A tryptophan at the very end of the chain was the most distinctive residue of this site on the small ribosomal subunit protein uS8c, where it lay among strands and loops rich in basic and nonpolar side chains. Every structure and binding outcome described here was predicted by computer, and none was measured.

Target sequence: MGKDTIADIITCIRNADMNRKGTVRIVSTNITENIVKILLREGFIENARKHQERNKYFLVLTLRHRRNKKGPYLNTFHLKRVSRPGLRIYSNYQRIPRILGGMGIAILSTSRGIMTDREARLEGIGGEILCYIW

Starting minibinder, 77 residues: GAEELFEKMKENARKEFRYLRENGASAREALTLAINMRVEALEAVAELSKYVDEKYLEKLFDDVFDVIDEEFKKFLQ

The binder's second helix lay across the target's strands. Its Arg28, Leu31, Thr32 and Ile35 surrounded the target's Trp134, while Leu42, Glu43 and Ala46 reached the target's Ile89, Arg84 and Leu87. The third helix ran along the target from Arg95 to Met103. Each trial was built on, and compared with, the best design so far, called the incumbent.

Trial 1, E43I/F61Y, was predicted to be neutral, leaving the incumbent in place. Glu43 had formed a salt bridge with the target's Arg84, whereas isoleucine only grazed Arg84, Leu87 and Ile89. Tyr61 rested against the target's Arg95 as phenylalanine had, and the binder's Ala34 gained contact with the target's Leu100. The salt bridge appeared dispensable, at least in this combination.

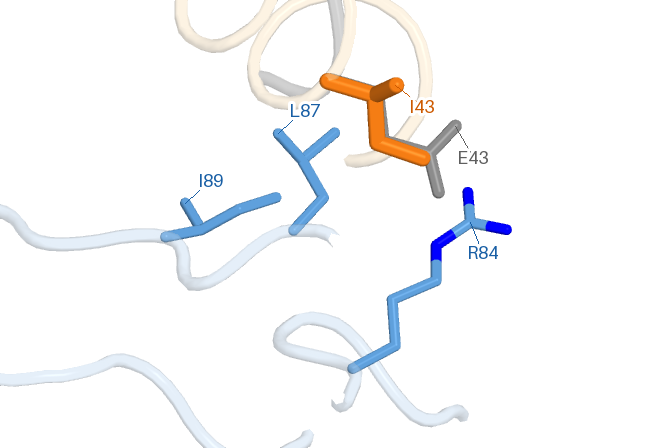
E43I near Arg84, Leu87 and Ile89, with the old side chain in gray, the new one in orange and the target's residues in blue. In every panel, a dashed line is a polar contact in that particular model; the text follows the consensus of the predictions, so the two can differ.

Trial 2, E58D/D69W, ranked far lower. Glu58 had lain against the target's Arg95 and Asp69 against its Leu100, but the variant could not be placed reliably. Shorter reach at 58 or a bulky indole at 69 could have been responsible.

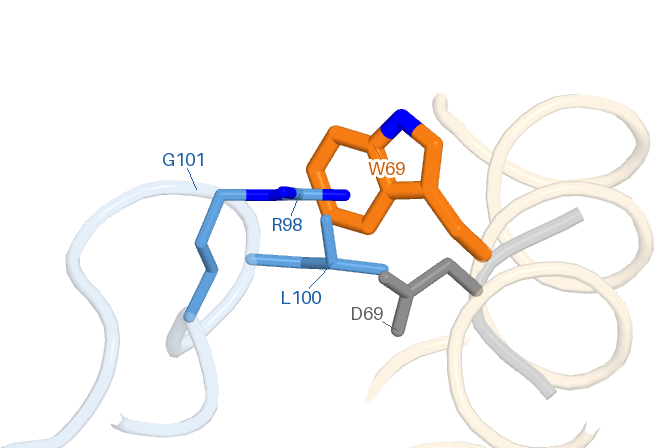
D69W, overlaid on the earlier design's pose, with the target's Arg98, Leu100 and Gly101.

With L42N/D69E in trial 3, predicted affinity fell sharply, and no dependable binding mode emerged. Leu42 had made a hydrophobic contact with the target's Ile89, a poor partner for a polar amide. That seemed a likelier cause than lengthening the acid beside the target's Leu100, though the two were not separated.

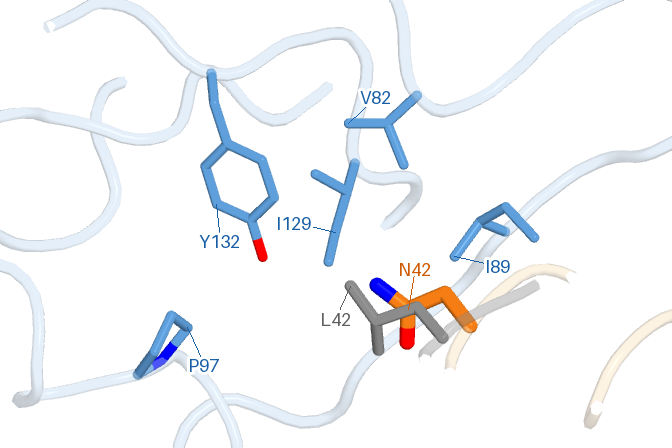
L42N among the target's Val82, Ile89, Pro97, Ile129 and Tyr132.

Trial 4, E47Q/F61Y, ranked level with the incumbent and was not kept. Gln47 settled against the target's Leu87, which glutamate had only brushed, and Tyr61 again preserved the contact with Arg95. Both trials with this tyrosine suggested that the added hydroxyl was tolerated.

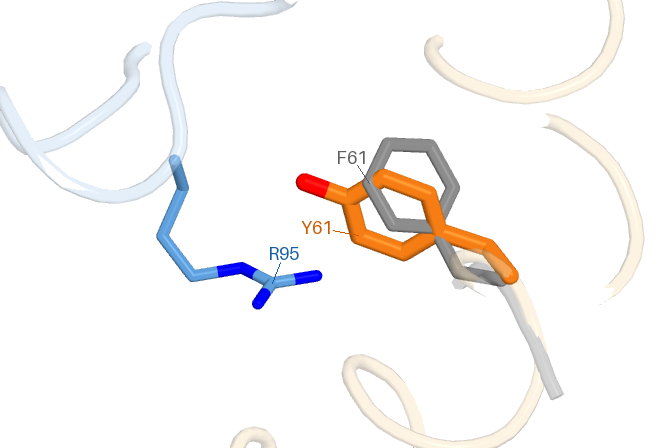
F61Y beside the target's Arg95.

In trial 5, I35L/F61H was expected to reduce affinity, and the complex became uncertain. Ile35 had fitted against the target's Tyr132 and Trp134, and Phe61 against its Arg95. Leucine branches farther from the backbone and histidine is smaller and more polar than phenylalanine, so either fit might have suffered.

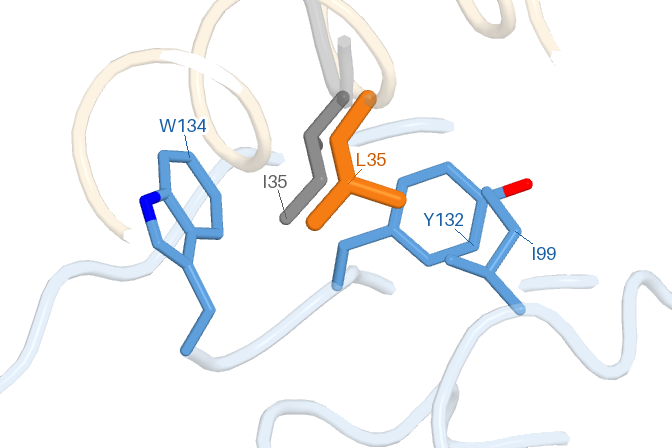
I35L with the target's Ile99, Tyr132 and Trp134.

Trial 6, T32F, was predicted to be strongly deleterious. Thr32 had both hydrogen-bonded to the target's Trp134 and nestled against it, and the variant had no convincing placement. Phenylalanine lacks the hydroxyl and needs much more room, so this lone replacement suggested a tight spot suited to a small polar group.

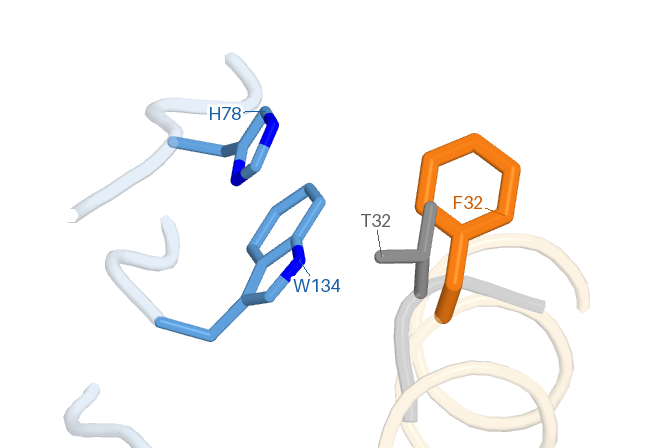
T32F next to the target's His78 and Trp134.

Trial 7, R38Q/E43Y, was expected to enhance affinity and became the incumbent. Arg38 had skimmed the target from Pro97 to Leu100; glutamine instead contacted Ile99 and Tyr132 and hydrogen-bonded to the latter. Tyr43 gave up the salt bridge to Arg84 but spread over the target's Val82, Arg84, Leu87 and Ile89, with a hydrogen bond to the Val82 backbone. The binder's Phe61 slipped away from Arg95. Both new side chains combined packing with hydrogen bonding, which plausibly explained the gain, though neither could be credited alone.

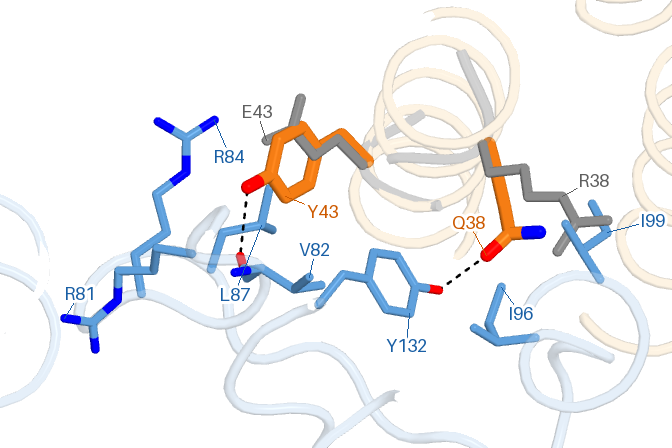
E43Y and R38Q with target residues including Val82, Arg84, Leu87, Ile99 and Tyr132.

K55D/D69E, in trial 8, left predicted affinity about unchanged and was set aside. Position 55 stayed clear of the target with either residue, and Glu69 lost aspartate's faint touch on the target's Ile99. A salt bridge appeared between the binder's Glu58 and the target's Arg95 without lifting the rank. Tolerance of Glu69 here added to the suspicion on L42N in trial 3.

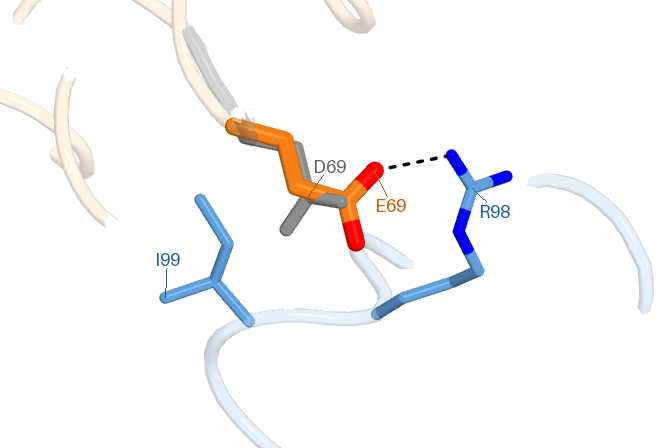
D69E near the target's Arg98 and Ile99.

Trial 9, L42A/A46Y, was expected to hurt badly, and its position on the target was unresolved. Leu42 had touched the target's Ile89 and Ala46 its Leu87. Alanine at 42 may have left a hydrophobic gap, while tyrosine at 46 may have crowded a close approach between helix and loop.

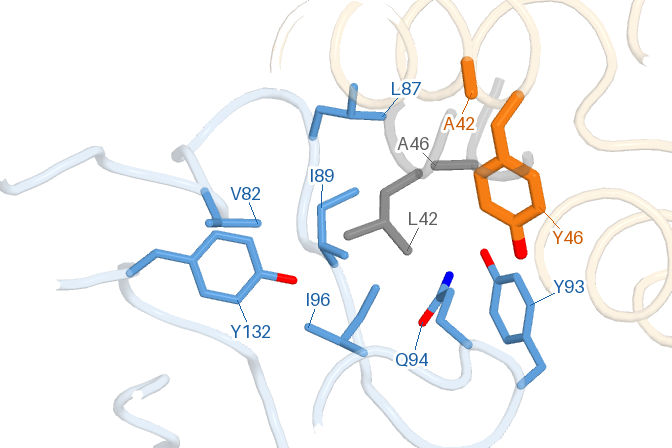
L42A and A46Y, overlaid on the earlier design's pose, with target residues including Val82, Leu87, Ile89 and Tyr93.

Trial 10, A46S/E54R, ranked much lower and gave no trustworthy complex. Ala46 had sat against the target's Leu87, while Glu54 had no stable partner. A hydroxyl might have been unwelcome beside leucine, or a new positive charge near this basic surface, but the contacts did not explain so large a drop.

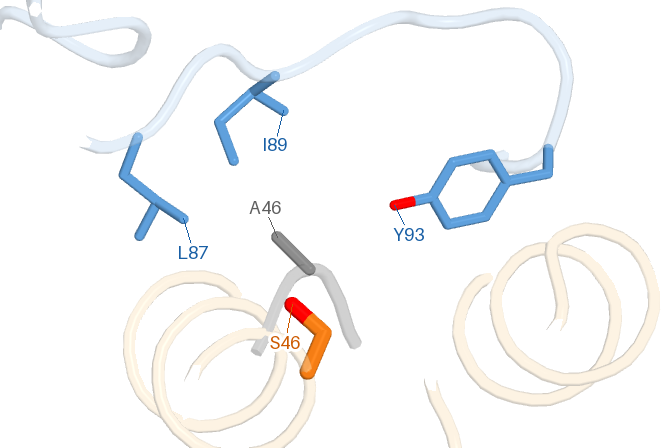
A46S, overlaid on the earlier design's pose, with the target's Leu87, Ile89 and Tyr93.

In trial 11, R28N/I35V was predicted to be neutral, so the incumbent stood. Asn28 kept arginine's hydrogen bond to the target's His78 but not that to the Trp134 backbone. Val35 still met Tyr132 and Trp134, and the contact it lost with Leu100 passed to the binder's Ala34. Set beside trial 5, this hinted that position 35 preferred a beta-branched side chain.

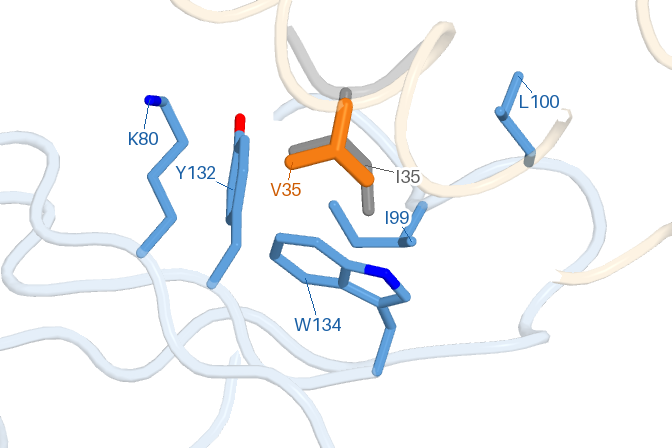
I35V with the target's Lys80, Ile99, Leu100, Tyr132 and Trp134.

Predicted affinity fell with Y43L/F65D in trial 12. Leu43 retained the target's Leu87 and Ile89 but lost tyrosine's contacts with Val82 and Arg84, including the backbone hydrogen bond. Asp65 lost phenylalanine's light touch on the target's Arg98, and the binder's Glu47 parted from Leu87. The reduced coverage at 43 was a plausible cause, although F65D could have contributed.

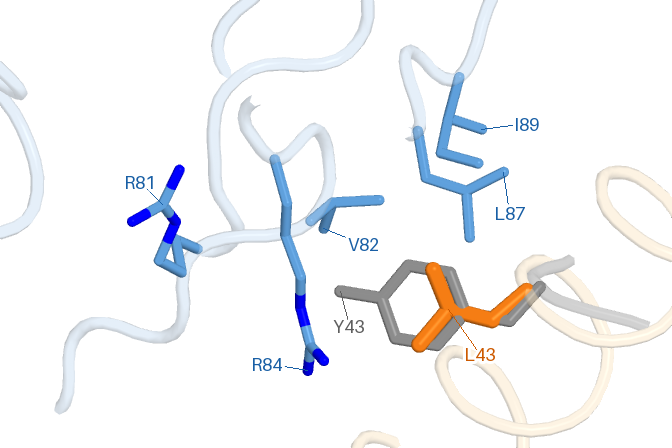
Y43L with the target's Arg81, Val82, Arg84, Leu87 and Ile89.

Trial 13, Y43E/F61K, was expected to reduce affinity greatly, and no reliable pose was found. It removed tyrosine's broad contact around the target's Val82 and put a positive charge where Phe61 had grazed Arg95. Since the starting design had bound in the model with Glu43, repulsion between Lys61 and Arg95 may have added to the loss.

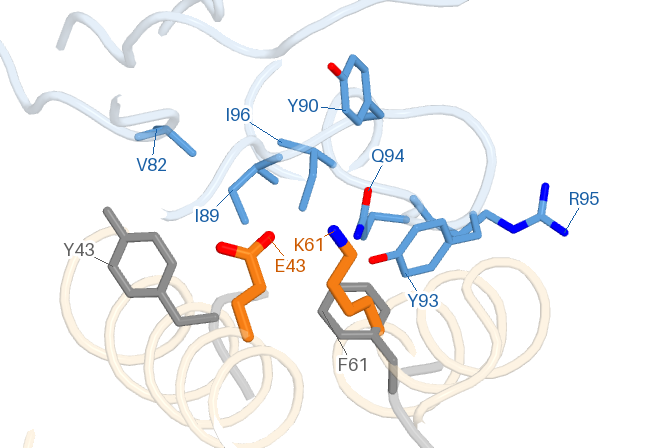
Y43E and F61K, overlaid on the earlier design's pose, with target residues including Val82, Ile89 and Arg95.

Trial 14, A34G/D69E, was predicted to be beneficial and was carried forward. Ala34 had lacked a steady contact, while Gly34 lightly met the target's Leu100. Glu69 went from aspartate's faint touch on Ile99 to a salt bridge with Arg98 and contact with Leu100. The binder's Arg28 gained contact with Trp134, Ile35 with Ile99 and Gln38 with the Arg98 backbone, though Leu42 left Ile89. Because D69E had not helped in trial 8, removing the methyl at 34 may have let the loop settle within glutamate's reach.

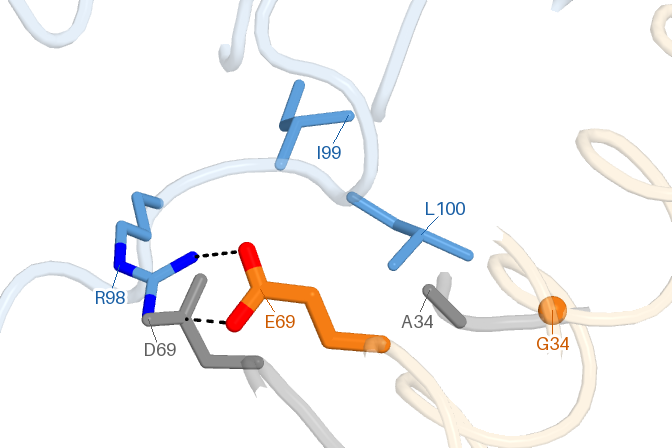
D69E and A34G beside the target's Arg98, Ile99 and Leu100.

With F65Q in trial 15, predicted affinity rose, and this variant became the incumbent. Phe65 had pressed against the target's Arg98 and Leu100, which glutamine only brushed. The binder's Gln38 gained contact with Pro97 and a hydrogen bond to Tyr132 while losing one to the Leu100 backbone; Ile35 left Ile99 and Phe72 left Gly101. The benefit therefore seemed indirect, perhaps because a slimmer, uncharged side chain allowed better seating.

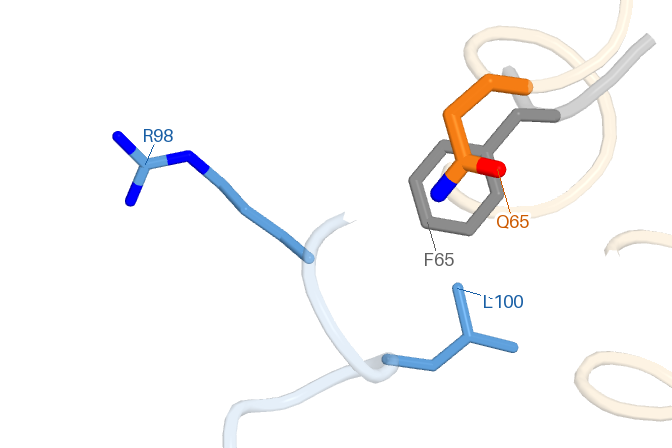
F65Q with the target's Arg98 and Leu100.

Trial 16, K55D/E58D, ranked lower and was dropped. Position 55 remained out of contact. Asp58 kept glutamate's contact with the target's Arg95 and added a salt bridge, and the binder's Gln65 hydrogen-bonded to the Arg98 backbone. These gains did not explain the decline, though E58D had also featured in the loss in trial 2.

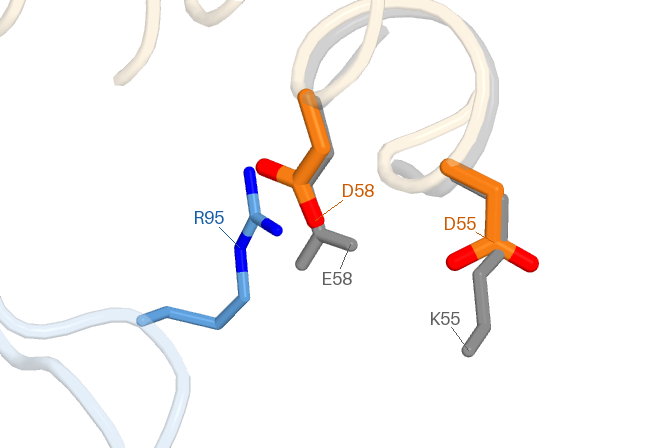
E58D and K55D with the target's Arg95.

The best design overall came from trial 15 and carried A34G/R38Q/E43Y/F65Q/D69E. It ranked far higher than the start, with a confidently predicted interface.

Final sequence: GAEELFEKMKENARKEFRYLRENGASAREALTLGINMQVEALYAVAELSKYVDEKYLEKLFDDVQDVIEEEFKKFLQ

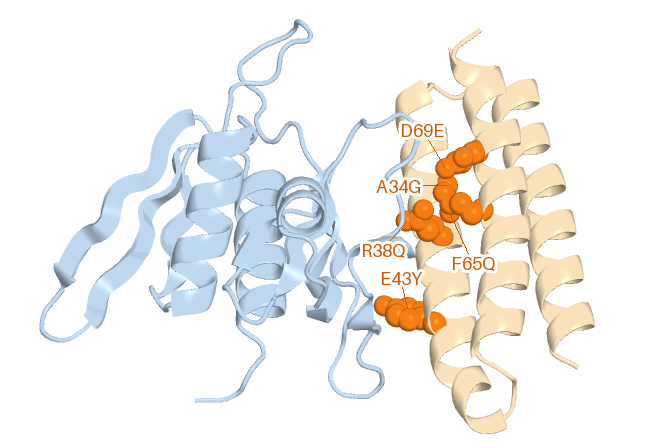
The final complex, with the target in pale blue, the binder in pale orange and the side chains that differ from the start as orange spheres.

The predictions favored a binder whose second helix carried most of the interface. Around the target's Trp134 and Tyr132, that meant a small hydrogen-bonding Thr32, nonpolar Leu31 and Val39, beta-branched isoleucine or valine at 35, and polar Arg28 and Gln38, with Asn36 meeting the target's Lys80. The patch from Val82 to Ile89 suited hydrophobic Leu42, small Ala46 and Tyr43, whose ring and hydroxyl were both used. Along the target's loop, the preferred combination was Gly34, Gln65, Glu69 and Phe72 near Leu100, an aromatic residue at 61 near Pro97, and Glu58 and Asp62 beside Arg95.

The clearest thing to avoid was a bulky ring at 32. Evidence from paired replacements also argued, less certainly, against a small or polar residue at 42, enlarging Ala46, histidine or lysine at 61, aspartate at 58 or 65, and tryptophan at 69. On this basic surface, the predictions favored close fit with well-placed hydrogen bonds, and an extra salt bridge did not reliably help.